User: How can an antibody fit a site where hydrophobic side chains sit among charges of both signs? The target is leucyl/phenylalanyl-tRNA--protein transferase from Deinococcus radiodurans.

Target: MLAHMPAARTFLQHPDPLTREIAEGYAGGSFLMDNGDGLRWYGVPGRALVPLTEDAGLHVARRMRRELKHFRPSVDLAFDEVIAGCRGHLPGSPERDGEWISDELVEIYQHLHTTGLAHSFEVWQGDELAGGVLGLALGGAFIAESKFHRLTNGSKAALIHLAEHLDRQGFALLDAQIQNPHLATLGVYEVTDKEYRRLLRRALALDVEL

Starting Fv: VH: QVQLQESGPGLVKPSQTLSLTCSFSGFSLSTEGVGVGWIRQPSGKGLEWLAYIYWEDEFSYNPSLKSRLTISKDTSKNQVSLKITSVTAADTAVYFCARDLEARFRGWPEFDYWGQGTLVTVSS VL: DIQMTQSTSSLSASVGDRVTITCRASQGISNYLSWYQQKPGKAVKLLIMAASKLQSGVPSRFSGSGSGTDYTLTISSLQQEDFATYFCQQYYKWPYTFGQGTKLEIK

The predicted pose of the binder on its target:
């Protein structure tokens, strides 16, 4: 059921008011955070995008390419654990200050998971959850909300495997919202808000599944 | 305890290459999720990032200075080095190194630990 | 690039005083602002992110506020260990940029 959804209009017209409200905010180019003063919608003048392929600019070093085969990817197998990892609440996760995923946001993500908008992308070494990405799938756009690692290279492997999976599924957009220096080393680039909204509109028209 | 310390030449003549070393203790650049960045501050001005290098040997340069910058690391010595070629008076600044941790998405603040800085003056 | 301005380069204050340090961005930054504390010979410490979110281990006497282009760091009752230089940084648009710093000195 969750794997086959029509274009983003299904969420934009979803009978569940919360799912519809969240889908509308993201379709408009905003994203949701709680930075200690309650839930707020945010936007940025330069939007960070992850290239889906090496030809498009995704940087995958030769050593990392070899190591990727030791990480088994999956979708939606460990949703609650991925949220906990992104909050720094899993054993073996690095300590992080400045967590923006409040208890209220966890409840929202859990709800959006039941309606098919929110997803987890996991990478495993054996039975160990090595890392993951929490995000929303809205048409051909995947909005990557947060990522984490528990094992060496887990976060990077999750992002690279996710990009390759999205490409295979026909997605057009992998959105990381805000650029940073480490993302830049992976080939992540910025577009203006105007260009982001144009790309997003095209991505939202696609009928693809995660 | 995490500590970083910069060392540099103090004085460099125009057109020469400026070489800086960051020595650190209390962490390893081989540790997953760890990087070191270089930042400078010209007198009475704001800080300007220069370069980053990460545990997996990935690096990033400030685009406005990219052609002049080379960053490298020696993990066994807990050192990161920065070179800036063809210096001018505009390169006179206090130079800092700082630890950077892998950010989750959504623009996490950079740099939890910094060195004290080292002044470099470019003068004939 | 977004310029960050701390118009006051130094402040003098006494233990127990309420101190306010200001930071202005050249454009709106939607509370994507952090505050750092720098002491000579010590590691720089992240105090606040998201304009107002106090980091773990930071005393509750520190607080941040502001919106749009104008942001403040407040120390409600200054302690001896709070004499330091304080920097703001925006992380709204890469490259991230810093203020010049405000040095807080003993009166």
């Amino acid at each position: 059921m969750l794997a086959h959804m029509p274009a983003a209009r299904t969420f934009l017209q979803h009978p569940d008011p919360l799912t519809r409200e969240i889908a509308e905010g993201y379709a408009g180019g905003s994203f949701l955070m709680d930075n200690g003063d309650g839930l707020r919608w945010y936007g940025v003048p330069g939007r960070a995008l992850v290239p889906l392929t090496e030809d498009a600019g995704l940087h995958v070093a030769r050593r990392m390419r070899r190591e990727l085969k030791h990480f088994r990817p999956s979708v939606d197998l460990a949703f609650d654990e991925v949220i906990a990892g992104c909050r720094g609440h899993l054993p073996g996760s690095p300590e992080r200050d400045g967590e923006w995923i409040s208890d209220e946001l966890v409840e929202i993500y859990q709800h959006l998971h039941t309606t098919g908008l929110a997803h987890s992308f996991e990478v495993w070494q054996g039975d160990e959850l090595a890392g993951g990405v929490l995000g929303l799938a809205l048409g051909g756009a995947f909005i990557a909300e947060s990522k984490f690692h528990r094992l060496t290279n887990g976060s990077k492997a999750a992002l690279i495997h996710l990009a390759e999976h999205l490409d295979r599924q026909g997605f057009a957009l992998l959105d990381a919202q805000i650029q940073n220096p480490h993302l830049a080393t992976l080939g992540v680039y910025e577009v203006t808000d105007k260009e982001y909204r144009r790309l997003l509109r095209r991505a939202l028209a696609l009928d693809v599944e995660l | 305890q995490v500590q970083l310390q910069e060392s540099g030449p103090g004085l460099v003549k125009p057109s020469q290459t400026l070489s800086l070393t960051c020595s650190f203790s209390g962490f390893s650049l081989s540790t997953e999720g760890v990087g070191v960045g270089w930042i400078r501050q010209p007198s009475g001005k704001g800080l300007e990032w220069l370069a980053y290098i990460y545990w997996e040997d990935e690096f990033s340069y400030n685009p406005s200075l990219k052609s002049r910058l080379t960053i490298s690391k020696d993990t066994s010595k807990n050192q990161v080095s920065l070179k800036i070629t063809s210096v001018t008076a505009a390169d006179t600044a206090v130079y800092f190194c700082a630890r950077d941790l892998e950010a989750r998405f959504r623009g996490w603040p950079e740099f939890d630990y910094w060195g004290q800085g080292t002044l470099v003056t470019v003068s004939s | 690039d977004i310029q960050m301005t701390q118009s006051t380069s130094s402040l003098s204050a006494s233990v127990g005083d309420r101190v306010t340090i200001t930071c202005r961005a050249s454009q709106g930054i939607s509370n994507y602002l952090s505050w750092y504390q720098q002491k000579p010979g010590k590691a720089v410490k992240l105090l606040i992110m998201a304009a107002s979110k106090l980091q773990s281990g930071v005393p509750s006497r520190f607080s941040g506020s502001g919106s749009g282009t104008d942001y403040t760091l407040t120390i409600s009752s200054l302690q001896q260990e709070d004499f330091a230089t304080y920097f703001c940084q925006q992380y709204y648009k890469w490259p991230y940029t810093f203020g010049q710093g405000t040095k807080l000195e003993i009166k």

Advisor: It has to cover nonpolar surface while finding partners for the polar groups it buries. All structures and binding effects here are a model's predictions, plausible guesses rather than measurements. Numbering is sequential along each chain, with VH and VL marking binder residues. Each candidate is compared with the reference, the best design so far.

User: What does VH R104N do?

Advisor: In CDR-H3, Arg104 touches target Cys86 and pairs with Glu99, but lies near the positive Arg96. The prediction is essentially unchanged, so the reference stays. The pose shifts and asparagine hydrogen-bonds to target Ser146 and Lys147, perhaps offsetting the lost salt bridge.

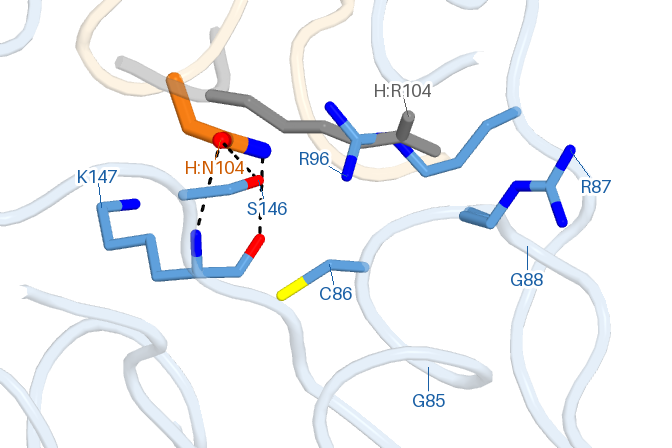
VH R104N near target Cys86, Arg96, Ser146 and Lys147, with the old side chain gray, the new orange and the target blue. Here and below, any dashes link polar atoms that lie close in one sampled model; the text counts only contacts that most of the models share.

User: And VL S56Y?

Advisor: This CDR-L2 serine only grazes target Asp97. The candidate comes out far behind in the prediction. No reliable pose emerges, and so faint a contact doesn't explain why.

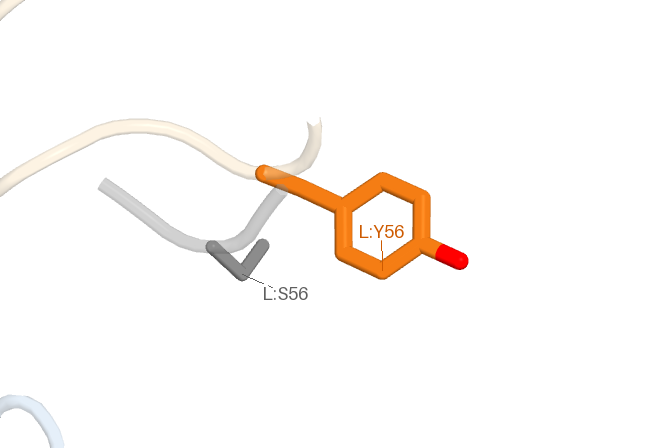
VL S56Y, with the old binder overlaid on the new pose and no target residue close enough to draw.

User: What about VH R104D?

Advisor: This again replaces the arginine beside target Arg96 and Glu99. It is a large predicted gain and becomes the reference. Aspartate hydrogen-bonds to target Trp100 and Ser146, while VH Phe105 gains a backbone hydrogen bond with target Ile178. Since neutral asparagine made little difference, negative charge near Arg96 probably helps.

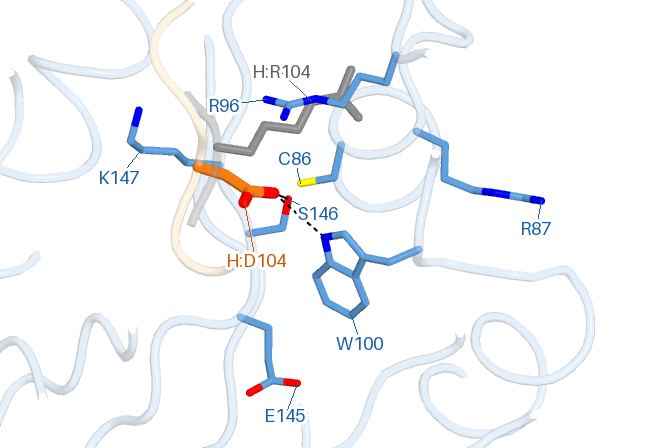
VH R104D with target Arg96, Trp100 and Ser146.

User: VH Y54N/F59Q?

Advisor: In CDR-H2, Tyr54 rests against target Pro181 and His182, bonding to the latter's backbone, while Phe59 skims Thr185. The pair is predicted to bind much more weakly. Both new side chains hardly reach the target. Lost tyrosine packing is a likely cause, though neither mutation is isolated.

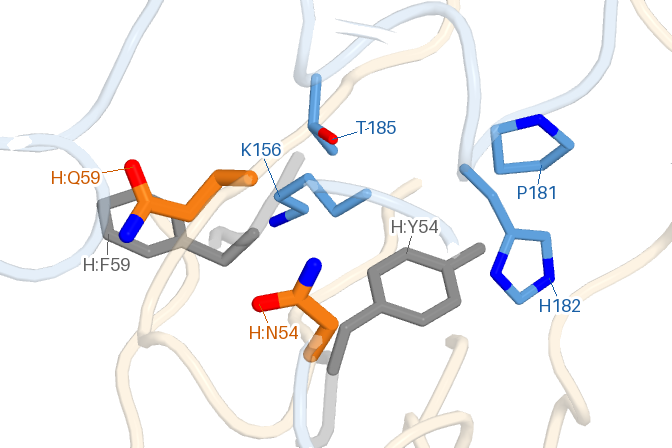
VH Y54N/F59Q with target Lys156, Pro181, His182 and Thr185.

User: How does VH F105K fare?

Advisor: Phe105 of CDR-H3 nestles among target Ala144, Glu145, Ser146, Lys147, Leu159, Ala176 and Leu183. The predicted loss is large, with no dependable pose. A charged amine presumably suits this largely nonpolar pocket poorly.

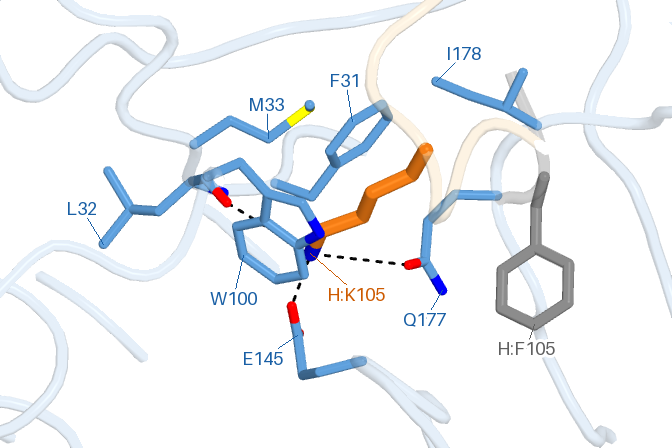
VH F105K, with the old binder overlaid on the new pose, near target Phe31, Trp100 and Glu145.

User: And VH Y54W?

Advisor: Tyrosine here contacts target Pro181 and His182. The candidate is probably a weaker binder in the prediction. Tryptophan keeps the packing but loses the hydrogen bond to the His182 backbone, suggesting that the hydroxyl matters.

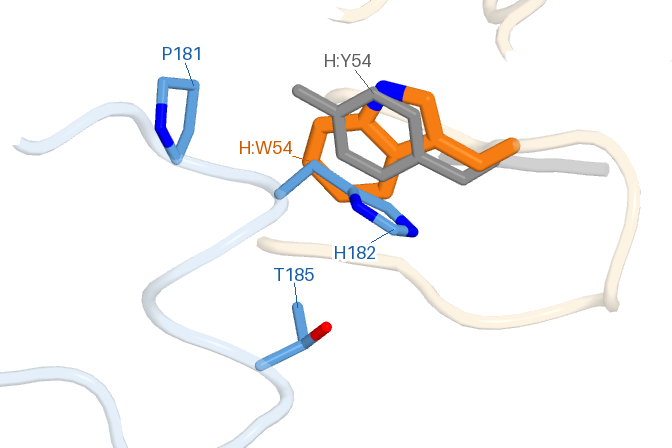
VH Y54W with target Pro181, His182 and Thr185.

User: What happens with VH F59R/R106Q?

Advisor: Phe59 brushes target Thr185. Arg106, in CDR-H3, lies against target Phe31, Met33, Trp100 and Gln177 and forms a salt bridge with Glu145. Predicted binding stays about level, and the reference holds. Arg59 remains peripheral, while Gln106 keeps the packing and hydrogen-bonds to Glu145, so the charge may be dispensable.

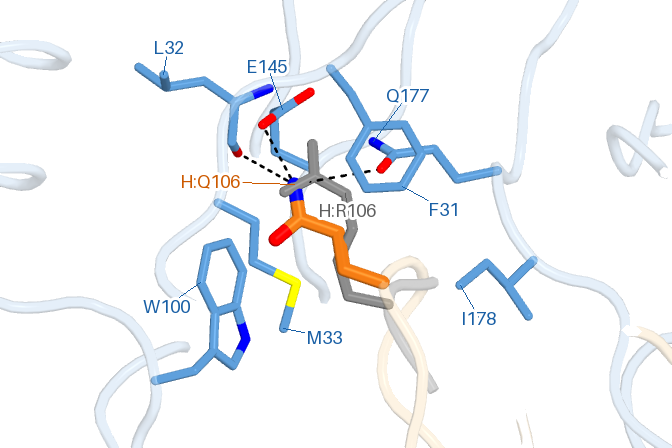
VH R106Q with target Phe31, Met33, Trp100, Glu145 and Gln177.

User: VH F59K/VL A50K?

Advisor: VH Phe59 and VL Ala50, in CDR-L2, lightly touch target Thr185 and Asn35 respectively. This candidate is expected to be a stronger binder, and both mutations carry forward. VL Lys50 hydrogen-bonds to Asn35, whereas VH Lys59 still makes little contact. The new bond may explain the gain, but neither change appears alone.

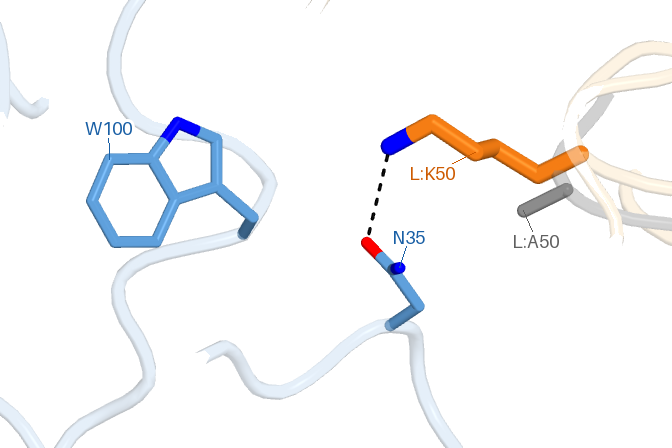
VL A50K with target Asn35 and Trp100.

User: What about VH E32H/F105Y?

Advisor: Glu32, in CDR-H1, hydrogen-bonds to the target backbone from Asn153 to Lys156, and Phe105 occupies its pocket. The pair comes out behind in the prediction. Histidine bonds to target His149 and Ser155 but loses most of that backbone network, and tyrosine loses contact with target Leu159. Either could be responsible, since backbone amides favor a carboxylate and burying a hydroxyl is costly.

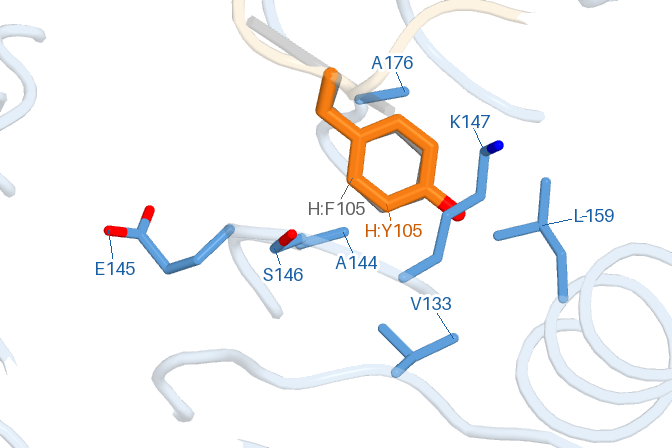
VH F105Y with target Val133, Ala144, Leu159 and Ala176.

User: And VH A103H/F105V?

Advisor: Ala103, in CDR-H3, just reaches target Asp97, Lys147 and Asn180, while Phe105 fills the pocket. Binding is predicted to be far weaker. The histidine's backbone bonds to target Arg96, and valine touches only Lys147. Valine is probably too small, though histidine may contribute.

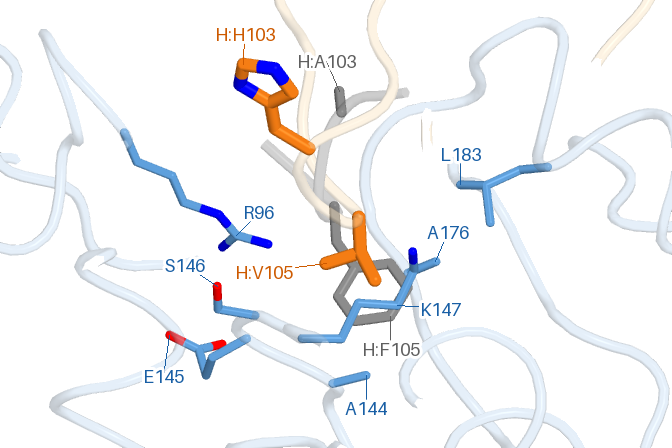
VH A103H/F105V with target Arg96, Ala144, Lys147 and Leu183.

User: VH A103H/F105K?

Advisor: The same lightly engaged alanine and buried phenylalanine change, and the result is a large predicted loss. The histidine's backbone bonds to target Asn180. Lysine pairs with target Glu145 beside Phe31, Met33 and Trp100, where VH Arg106 sits in the reference. The loop apparently rearranges to accommodate the charge outside the phenylalanine's pocket.

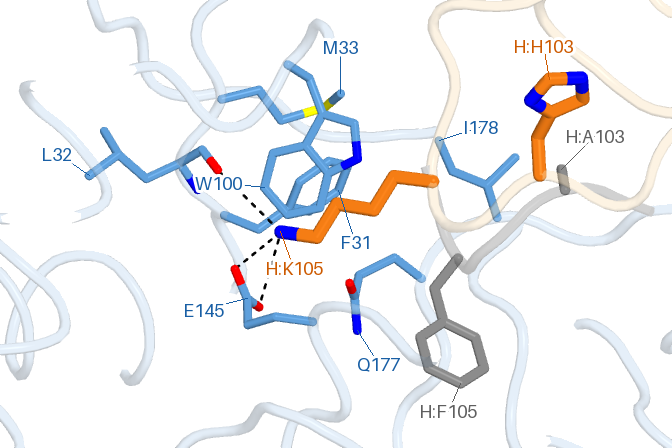
VH A103H/F105K with target Phe31, Met33, Trp100 and Glu145.

User: How about VH A103Y/VL M49Y?

Advisor: VH Ala103 has only those glancing contacts, and VL Met49, in the framework, grazes target Glu99. The candidate comes out slightly ahead in the prediction and becomes the reference. VH Tyr103 meets target Pro94 and bonds through its backbone to Lys147, while VL Tyr49 stays marginal. VH Asp104 gains a salt bridge with target Arg96 as VH Glu102 loses one with Lys147. That trade may limit the gain, which can't be assigned to either mutation.

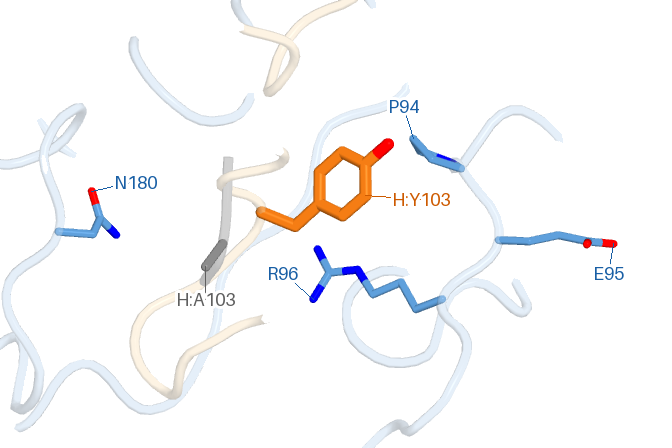
VH A103Y with target Pro94, Glu95, Arg96 and Asn180.

User: What does VL Y92I do?

Advisor: Tyr92, in CDR-L3, covers target Val44 and Pro45 and bonds to the Gly43 backbone. Predicted binding hardly moves, so tyrosine stays. Isoleucine retains the packing and adds target Ile178, while VL Ser30 takes over the Gly43 bond, plausibly compensating.

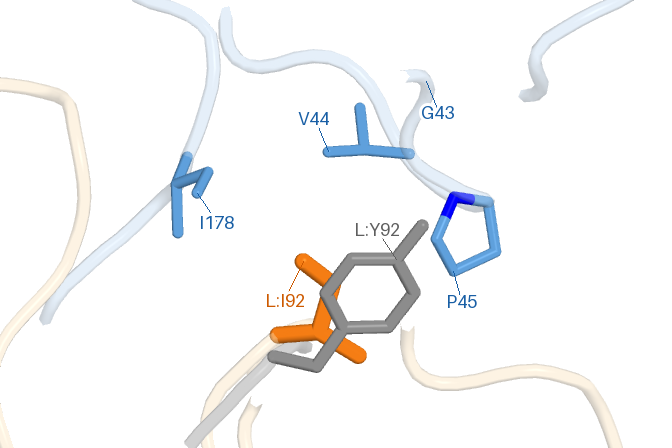
VL Y92I with target Gly43, Val44, Pro45 and Ile178.

User: And VL Y96V?

Advisor: This CDR-L3 tyrosine bonds to the backbone of target Gln179 and leans on Asn180 and Pro181. The prediction is roughly a tie, leaving the reference in place. Valine makes no consistent target contact, so the tyrosine may contribute less than its contacts suggest.

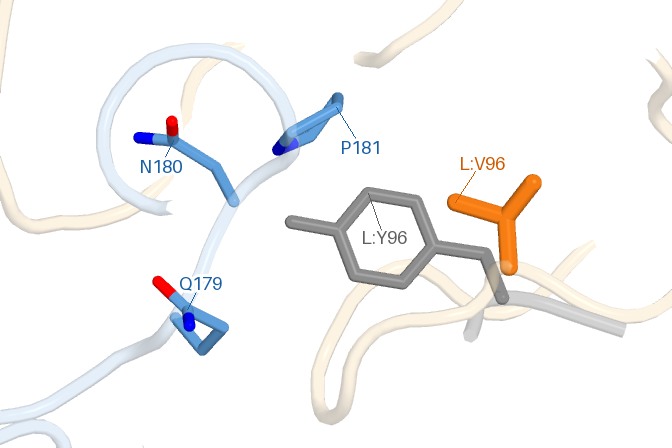
VL Y96V with target Gln179, Asn180 and Pro181.

User: Which design is best overall?

Advisor: The one carrying VH F59K/A103Y/R104D and VL M49Y/A50K, which is predicted to bind far more tightly than the start.

Final Fv: VH: QVQLQESGPGLVKPSQTLSLTCSFSGFSLSTEGVGVGWIRQPSGKGLEWLAYIYWEDEKSYNPSLKSRLTISKDTSKNQVSLKITSVTAADTAVYFCARDLEYDFRGWPEFDYWGQGTLVTVSS VL: DIQMTQSTSSLSASVGDRVTITCRASQGISNYLSWYQQKPGKAVKLLIYKASKLQSGVPSRFSGSGSGTDYTLTISSLQQEDFATYFCQQYYKWPYTFGQGTKLEIK

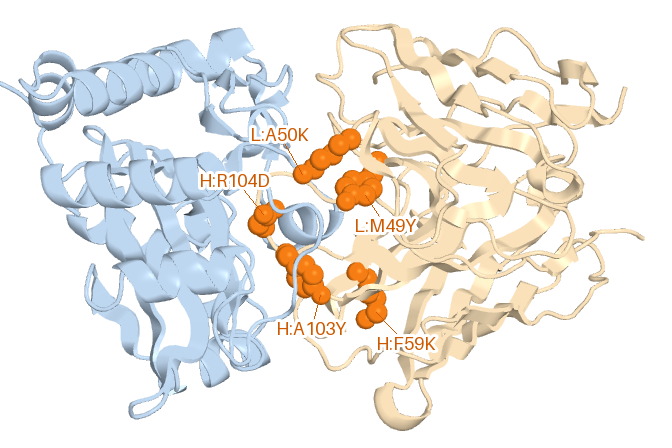
The final complex, with the target pale blue, the binder pale orange and side chains that differ from the start as orange spheres.

User: What does this target want from a binder?

Advisor: The predictions favor a CDR-H3 with phenylalanine at VH 105, filling the pocket by target Leu159 and Leu183, and aspartate at VH 104, near target Arg96, Trp100 and Ser146. VH 106 seems to suit a long polar side chain, either arginine or glutamine. VH Tyr54 supplies both a ring and a hydrogen bond at target Pro181 and His182.

Paired mutations give more tentative support to VH Glu32 against the target backbone, VL Lys50 at target Asn35 and VH Tyr103 at target Pro94. VL 92 and 96 each tolerate a smaller hydrophobic residue.

The predictions disfavor lysine at VH 105 and tyrosine at VL 56, and probably also shrinking VH Phe105 or replacing VH Tyr54.